# Mutations in a nanobody against a DUF3168 domain-containing protein

The target was a DUF3168 domain-containing protein from Sphingosinicellaceae.

Target sequence: MSASLAVQQALVAALGGVPGVTGVYDGPALDAAAPYLVIGPDLMGDAGHKSGAAHEHRVAVTAWDERPGVARLKQLLGAVEAAVAGLSGEWAGHRIISARLLRQSLGNPQDGWRPGLIELRIVTEAI

Starting nanobody: QVQLVESGGGLVQPGGSLRLSCAASGRTFVFDENFYLAWFRQAPGQGLEAVATISGSGGNTYYADSVKGRFTISRDNSKNTLYLQMNSLRAEDTAVYYCAAVDFEQNNGPYWGQGTLVTVSS

Predicted starting complex, target first:
């Protein structure tokens, strides 16, 4: 089982509790109703450990909304941050070592849709 | 909106090779040193699996264990194109392959492709 699958499963579980979204999507979501969350891409890399047991993930979590104001989107980004702060456990043969929010930002609207982007750093270790 | 477009998928026998390409659709789109690029795949009934990742300069690559030694990710920023060379293909590699791009520093992306089907079968 890949470390990327483990991260995806953990994020689906953690974000499934975020209230007020129409869905949490494992990869690209076309025609979803606002507001919704998309998990990915997971930009895996080495965690700097030569044994090969640990992996570093830079993962995007994107919230999409189509309201003209940003209050709901900002609330969603806060809820995502809270949900991922406790990310832990063992998933698909890997253990979550740490999960940190690196940054969050609001993008410009595109055809009435505004993205909120969260960049996460997640470290996993093979069990 | 900007979309990435995958090409190069198809039907191939076990042990064969394919080369996937990914380019921007709908506007001029520049893969500069700020973009991370990645390939993902989704087999029938499975979740989305990261296959390979490449840094903006091309100096750092990462591969899923299932494809190490068989797949090579590369990018040509002058051609604005991402590649995946897939060798020694197996039935387990059958999936829809997606490319993705994100620039966290400039909040540009993430951009996703619509996928290209790779079928490995006798």
């Amino acid at each position: 089982m890949s470390a990327s699958l483990a991260v995806q499963q953990a994020l689906v579980a953690a974000l499934g509790g975020v209230p007020g979204v129409t869905g949490v999507y494992d990869g690209p979501a076309l025609d979803a109703a606002a507001p919704y969350l998309v998990i990915g891409p997971d930009l895996m890399g080495d965690a700097g450990h030569k044994s090969g047991a640990a992996h570093e993930h830079r993962v995007a979590v994107t919230a999409w909304d189509e309201r003209p104001g940003v209050a709901r989107l900002k609330q969603l980004l806060g809820a995502v941050e809270a949900a991922v702060a406790g990310l832990s456990g063992e998933w698909a043969g890997h253990r979550i070592i740490s999960a940190r929010l690196l940054r969050q930002s609001l993008g410009n609207p595109q055809d009435g849709w505004r993205p909120g982007l969260i960049e996460l750093r997640i470290v996993t270790e093979a069990i | 909106q900007v979309q990435l477009v995958e090409s190069g998928g198809g039907l191939v026998q076990p042990g064969g090779s394919l080369r996937l390409s990914c380019a921007a659709s709908g506007r001029t789109f520049v893969f500069d040193e700020n973009f991370y690029l990645a390939w993902f795949r989704q087999a029938p009934g499975q979740g989305l699996e990261a296959v390979a990742t490449i840094s903006g300069s091309g100096g750092n690559t990462y591969y899923a264990d299932s494809v190490k030694g068989r797949f090579t990710i590369s990018r040509d920023n002058s051609k604005n194109t991402l590649y995946l060379q897939m060798n020694s293909l197996r039935a387990e590699d059958t999936a829809v392959y997606y490319c993705a791009a994100v620039d966290f520093e400039q909040n540009n992306g993430p951009y996703w492709g619509q996928g290209t089907l790779v079928t490995v079968s006798s």

Every structure and outcome here was predicted by computer, and none was measured in an experiment.

## Trial 1: Thr53Pro and Glu105Asp

The first trial paired Thr53Pro in the nanobody's CDR2 with Glu105Asp in CDR3, numbering each chain sequentially, and predicted binding was reduced. Thr53 had rested against target Leu43 and hydrogen-bonded to the backbone of target Met44, while Glu105 had formed a salt bridge with target Arg103.

Proline lacks threonine's hydroxyl, and aspartate has less reach than glutamate. Either could have mattered, but the variant could not be placed reliably on the target. The starting design was kept.

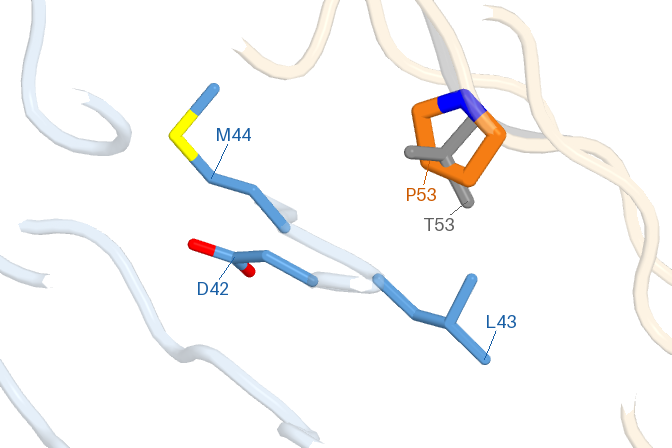
Thr53Pro near target Asp42, Leu43 and Met44, with the old side chain in gray, the new one in orange and target residues in blue. In every panel, a dashed line is a polar contact in that particular model; the text counts only contacts that most of the models share.

## Trial 2: Tyr62His and Phe104His

Next came Tyr62His in CDR2 and Phe104His in CDR3, with a large predicted loss. Consider what those rings had been doing. Tyr62 lay against the target's Met44, Gly45 and His55, hydrogen-bonding to the last. Phe104 covered the target's Leu43, Arg58, Val59, Ala60, Leu117 and Glu119.

Histidine, smaller and more polar, may have been a poor substitute at either site, though no dependable complex emerged to show it. Both mutations were dropped.

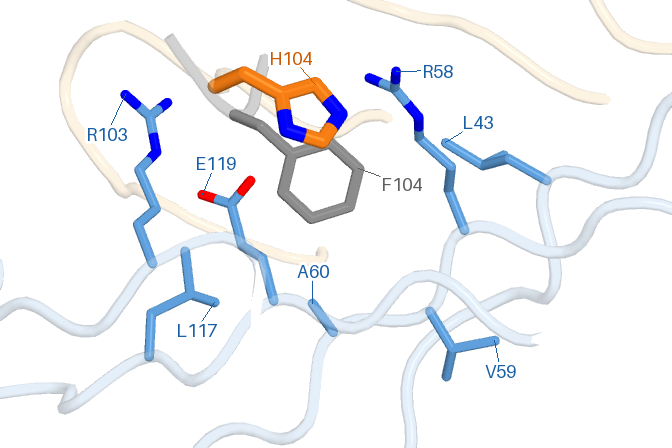
Phe104His, with target residues including Leu43, Arg58, Leu117 and Glu119.

## Trial 3: Tyr62Trp

On its own, Tyr62Trp was expected to reduce affinity sharply. The binding geometry became uncertain, so we can reason only from the old contacts. Tryptophan is aromatic too, but it is bulkier and has no hydroxyl, which suggests that the surface by target Met44 and His55 suited tyrosine's particular shape and hydrogen bonding. Tyr62 stayed.

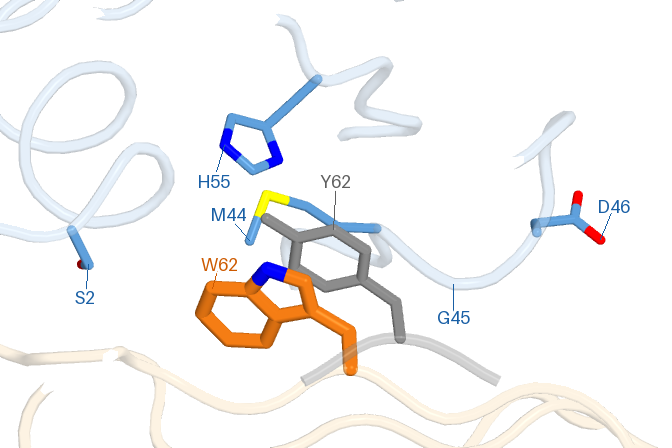
Tyr62Trp beside target Ser2, Met44, Gly45, Asp46 and His55.

## Trial 4: Pro110Phe

In CDR3, Pro110Phe brought a predicted loss. The binder's proline had nestled against target Pro41, and its replacement left no trustworthy arrangement of the two proteins. Phenylalanine may have been too large, or the loop may have needed proline's rigidity. The proline was retained.

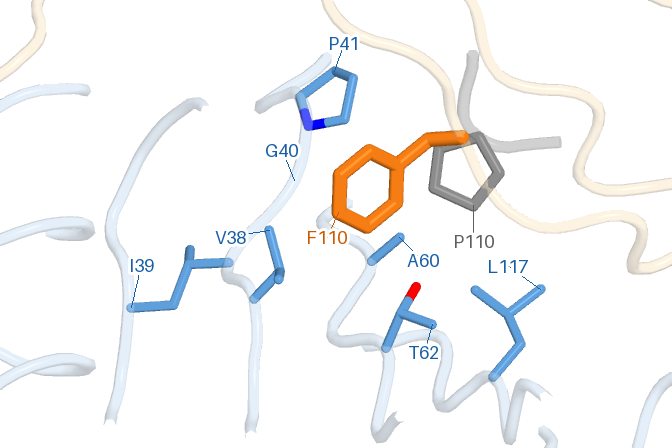
Pro110Phe, with target residues including Gly40, Pro41 and Thr62.

## Trial 5: Asn34Asp and Asn107Ser

With Asn34Asp in CDR1 and Asn107Ser in CDR3, predicted binding was essentially unchanged. Position 34 made no consistent contact in either form. Ser107 preserved asparagine's hydrogen bond to target Ser105 but gave up the one to the backbone of target Leu106, so that backbone bond may have contributed little. The start remained the best design so far.

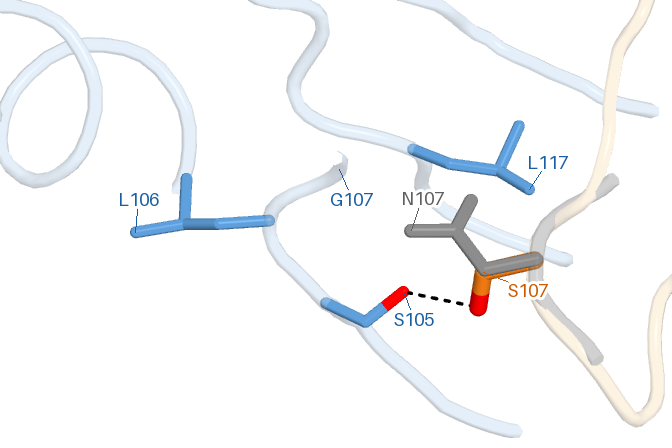
Asn107Ser near target Ser105, Leu106, Gly107 and Leu117.

## Trial 6: Val102Asp

Predicted affinity fell with Val102Asp in CDR3. Valine had sat against Pro41 and Leu43, a nonpolar patch on a target strand. The variant's contacts could not be established, but a carboxylate there would probably have to shed water without finding a charged partner in return. Valine was kept.

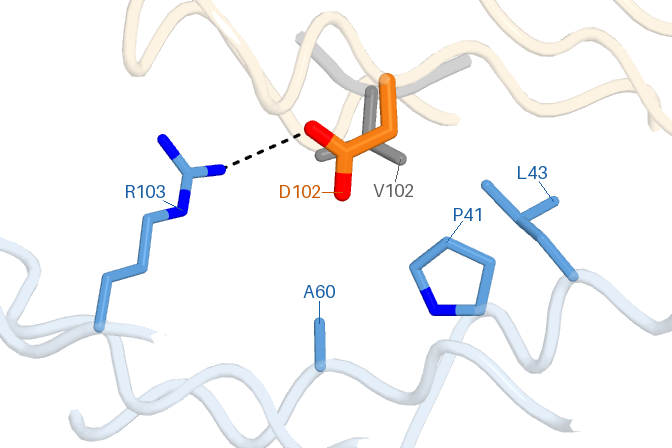
Val102Asp with target Pro41, Leu43, Ala60 and Arg103.

## Trial 7: Asn107Gly and Pro110Lys

Combining Asn107Gly and Pro110Lys in CDR3 greatly reduced predicted binding. Asn107 had hydrogen-bonded to target Ser105 and Leu106, and Pro110 had met target Pro41. Adding a glycine while removing a proline could have loosened the loop, and lysine brought charge to a nonpolar contact. With no reliable complex and two simultaneous changes, those remained guesses. Neither mutation was kept.

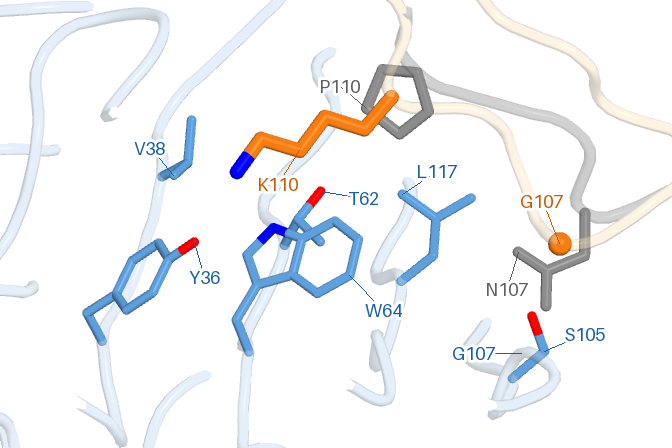
Pro110Lys and Asn107Gly laid onto the earlier design's pose, with target residues including Thr62, Trp64, Ser105 and Leu117.

## Trial 8: Phe29Ser and Asp32Asn

Two CDR1 mutations, Phe29Ser and Asp32Asn, were together expected to enhance affinity. One removed an aromatic ring and the other a negative charge, yet neither position touched the target consistently, before or after.

The new contacts appeared in the binder's framework, where Leu48 met target Gln8 and Glu49 hydrogen-bonded to target Ser2. The effect may have been indirect, and the contacts did not reveal how it arose or which mutation mattered. This became the best design so far.

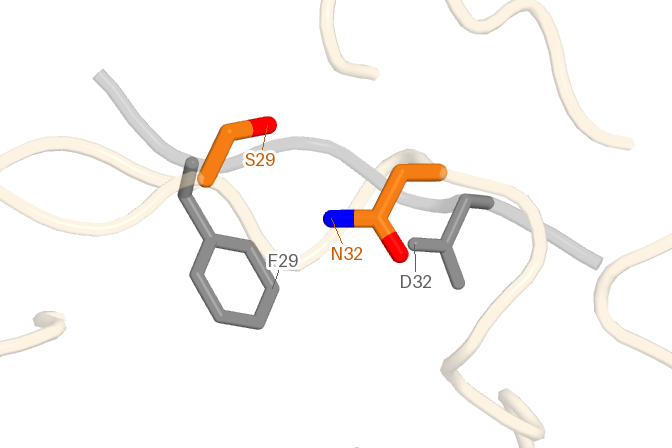
Phe29Ser and Asp32Asn, with no target residue close enough to be drawn.

## Trial 9: Tyr36Thr and Val102Thr

On that background, Tyr36Thr in CDR1 and Val102Thr in CDR3 gave a predicted gain. Notice that each position lost something. Both threonines still touched target Leu43, but position 36 no longer hydrogen-bonded to target Arg58, and position 102 no longer met target Pro41.

Meanwhile, binder Glu105 gained a salt bridge to that same Arg58. Perhaps removing the bulky tyrosine freed the arginine for a charged partner, although this trial alone could not apportion credit. Both mutations were carried forward.

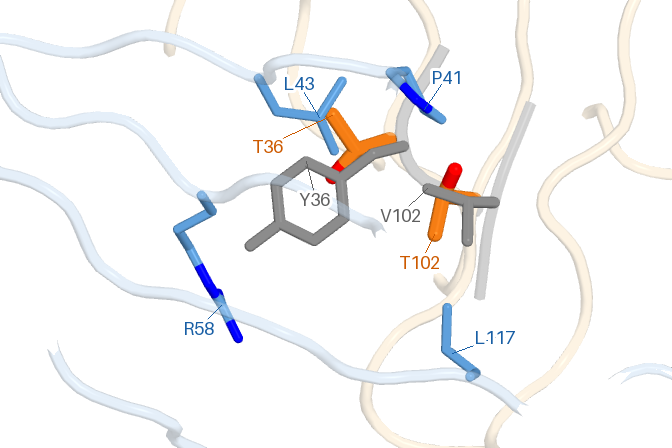
Val102Thr and Tyr36Thr beside target Pro41, Leu43, Arg58 and Leu117.

## Trial 10: Glu105Asp

Tried alone, Glu105Asp left predicted binding about where it was. Glutamate had formed salt bridges with target Arg58 and Arg103, whereas the shorter aspartate only grazed them. A negative charge in their neighbourhood may have been enough, even without close pairing. Glu105 stayed in place.

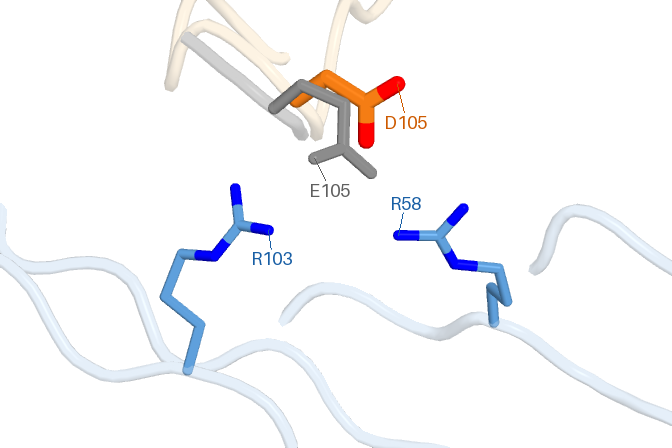
Glu105Asp with target Arg58 and Arg103.

## Trial 11: Thr102Val

Thr102Val put the original valine back, and predicted binding improved. Exchanging a hydroxyl for a methyl group restored contact with target Pro41 while preserving that with target Leu43. Valine had now outperformed both aspartate and threonine, consistent with a patch that prefers a nonpolar partner.

This also clarified trial 9: its predicted gain apparently came from Tyr36Thr, in spite of Val102Thr. The best design so far now carried Thr36 with Val102.

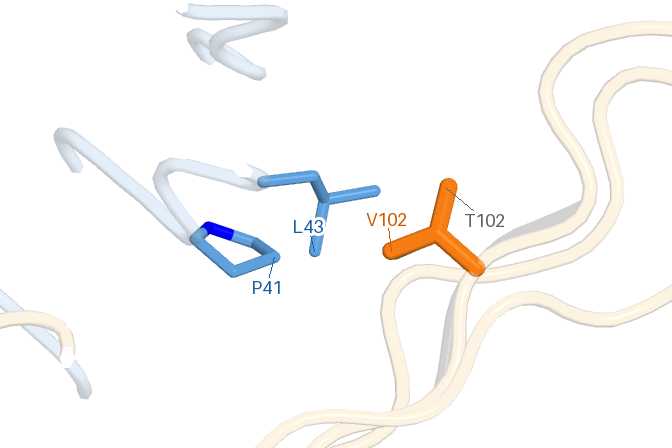
Thr102Val next to target Pro41 and Leu43.

## Trial 12: Thr36Ile and Phe104Arg

Thr36Ile together with Phe104Arg produced a steep predicted loss. Both original residues had touched target Leu43, and Phe104 had also reached the target's Arg58, Ala60, Leu117 and Glu119. The variant found no convincing placement. A positive charge near target Arg58 and Arg103 could have been repelled, but the larger isoleucine might also have contributed. The pair was discarded.

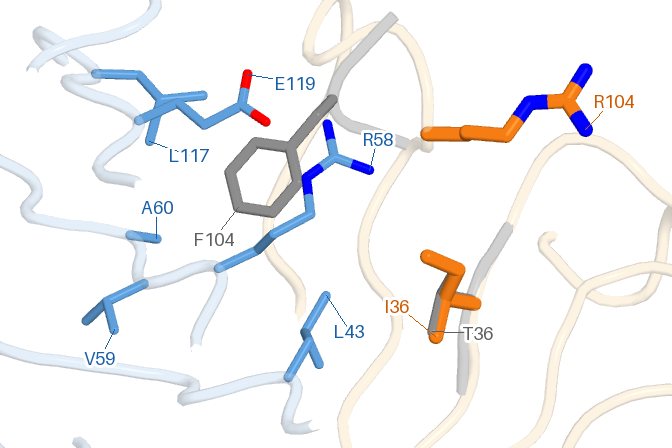
Phe104Arg and Thr36Ile laid onto the earlier design's pose, with target residues including Leu43, Arg58, Leu117 and Glu119.

## Trial 13: Asn107Ser

Asn107Ser returned by itself and made no appreciable difference to predicted affinity. Serine held on to the hydrogen bond with target Ser105 and lost asparagine's contact with target Leu117. As in trial 5, a smaller polar side chain seemed sufficient. It offered no advantage, though, and Asn107 remained.

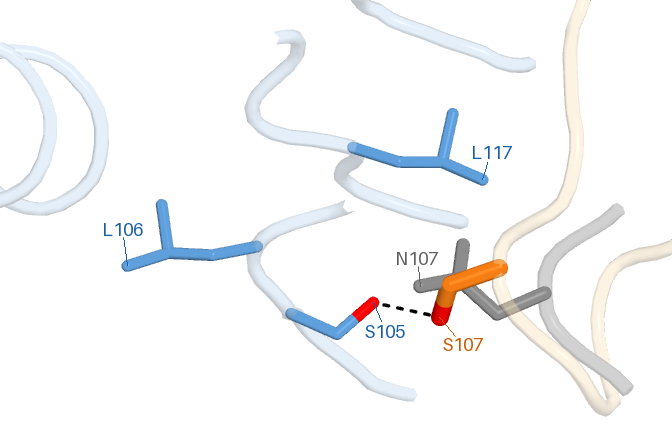
Asn107Ser alongside target Ser105, Leu106 and Leu117.

## Trial 14: Phe104Asp

Phe104Asp, replacing a large ring with a small acid, was expected to enhance affinity. The ring's broad contact around target Leu43 and Leu117 disappeared, and Asp104 instead made a backbone hydrogen bond to target Arg103.

Now follow the rest of CDR3. Binder Gln106 came to lie against target Arg103 and hydrogen-bonded to it, while binder Asn107 paired backbone to backbone with target Asn108. In exchange, binder Glu105 lost its salt bridge to target Arg103, and Asn107 its bond to target Ser105. The benefit plausibly came from the loop settling differently, helped by a negative charge near the target's arginines. Asp104 joined the best design so far.

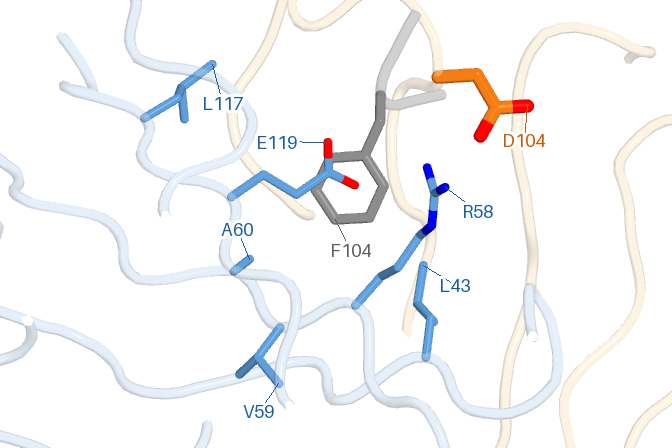
Phe104Asp, with target residues including Leu43, Arg58, Ala60, Leu117 and Glu119.

## Trial 15: Asp104Leu

With Asp104Leu, predicted binding was greatly reduced. Locally, leucine looked comfortable against the target's Leu43, Leu117 and Glu119. Binder Ala50 and Thr53 also gained contacts with target Asp42 and Leu43, respectively, and binder Asn107 recovered its bond to target Ser105.

But binder Gln106 let go of target Arg103, and the backbone pairing with target Asn108 vanished. The loop arrangement seen with aspartate was apparently worth more than the added packing. Asp104 was retained.

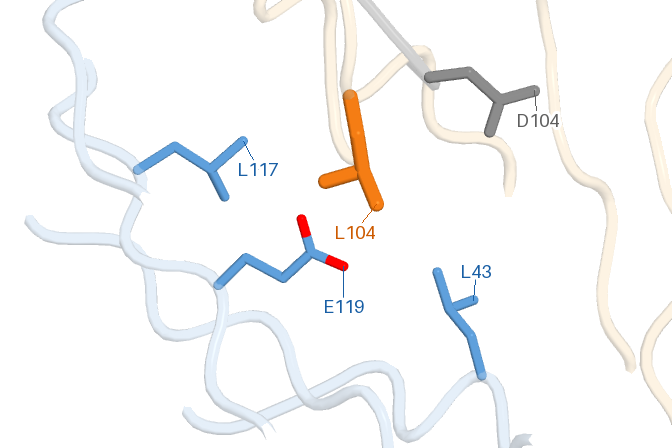
Asp104Leu near target Leu43, Leu117 and Glu119.

## Trial 16: Asp104Glu

Lengthening the acid through Asp104Glu left predicted binding roughly unchanged. Glutamate kept the backbone hydrogen bond to target Arg103 and added a salt bridge with target Arg58, but it also approached the negatively charged target Glu119. Attraction and repulsion may have cancelled. Nearby, binder Gln106 switched its hydrogen bond from target Arg103 to target Ser105. The design with aspartate was kept.

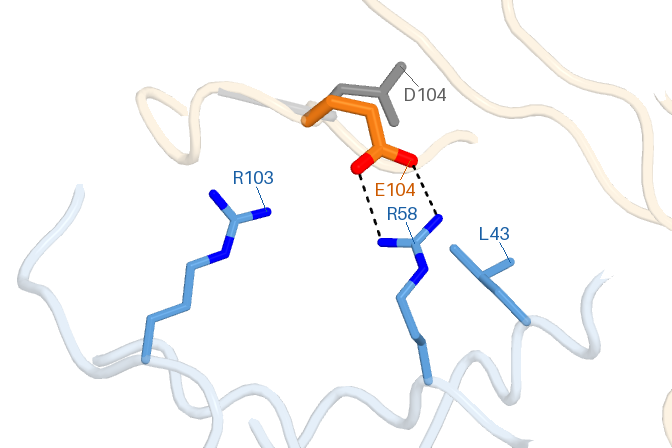
Asp104Glu with target Leu43, Arg58 and Arg103.

## Trial 17: Thr36Trp and Pro110Met

Thr36Trp and Pro110Met together caused a large predicted loss. Thr36 had touched target Leu43, and Pro110 had fitted against target Pro41 and Thr62. The new complex was too uncertain to interpret. Crowding by tryptophan or a less rigid CDR3 could each explain the result, and neither mutation was adopted.

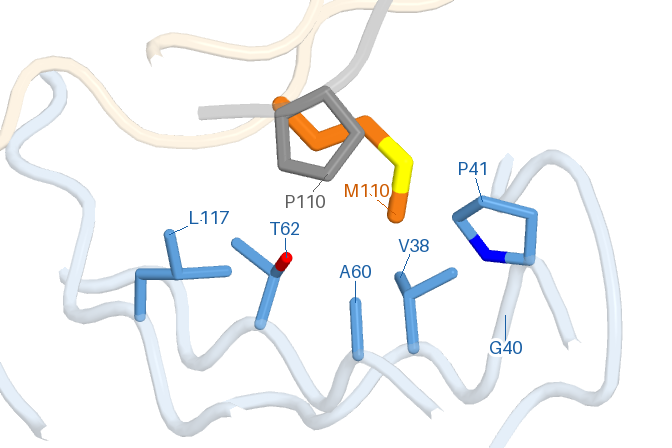
Pro110Met, with target residues including Val38, Pro41 and Thr62.

## The best design overall

The design from trial 14 finished on top, with a confidently modelled interface and far better predicted binding than the start. It carried Phe29Ser, Asp32Asn, Tyr36Thr and Phe104Asp.

Final sequence: QVQLVESGGGLVQPGGSLRLSCAASGRTSVFNENFTLAWFRQAPGQGLEAVATISGSGGNTYYADSVKGRFTISRDNSKNTLYLQMNSLRAEDTAVYYCAAVDDEQNNGPYWGQGTLVTVSS

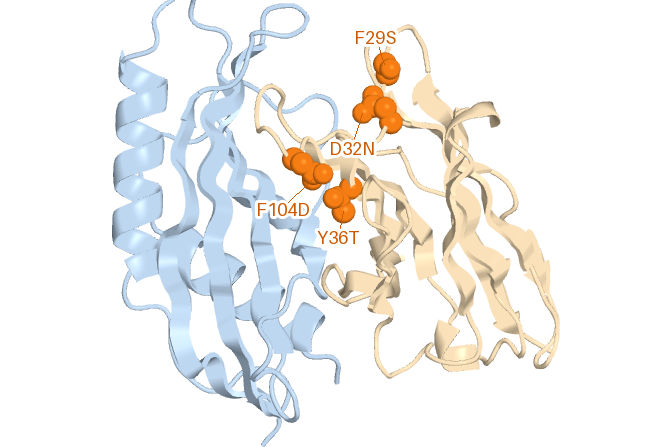
The whole final complex, with the target in pale blue, the binder in pale orange and side chains that differ from the start as orange spheres.

## What this target wanted from a binder

So what should we take away? First, the predictions favored compact side chains against the target strand bearing Pro41 and Leu43: nonpolar valine at binder position 102, threonine over tyrosine at 36, and proline at 110. Binder Phe40, Ala100 and Trp112 also gathered around target Pro41, while framework residues 48 to 50 and Tyr98 extended the interface. Those positions were never varied, so their preferences remained untested.

Second, they favored tyrosine at binder position 62, against target Met44 and Gly45, and an acid at 104, where aspartate and glutamate did about equally well. Aspartate came with a loop arrangement in which binder Gln106 engaged target Arg103 and binder Asn107 met target Asn108. Before that change, the binder had tolerated aspartate at 105 and serine at 107. Its Ser29 and Asn32 were favored as a pair, for reasons the contacts left open.

Finally, the predictions argued against polar or acidic residues at binder position 102, tryptophan at 62, leucine at 104 and phenylalanine at 110. Histidine at 62 or 104, arginine at 104, isoleucine or tryptophan at 36, proline at 53, glycine at 107 and lysine or methionine at 110 appeared only in losing pairs, so the case against each was less certain. Extra packing alone did not ensure a predicted gain, and at position 104 the response of the whole loop seemed to matter more.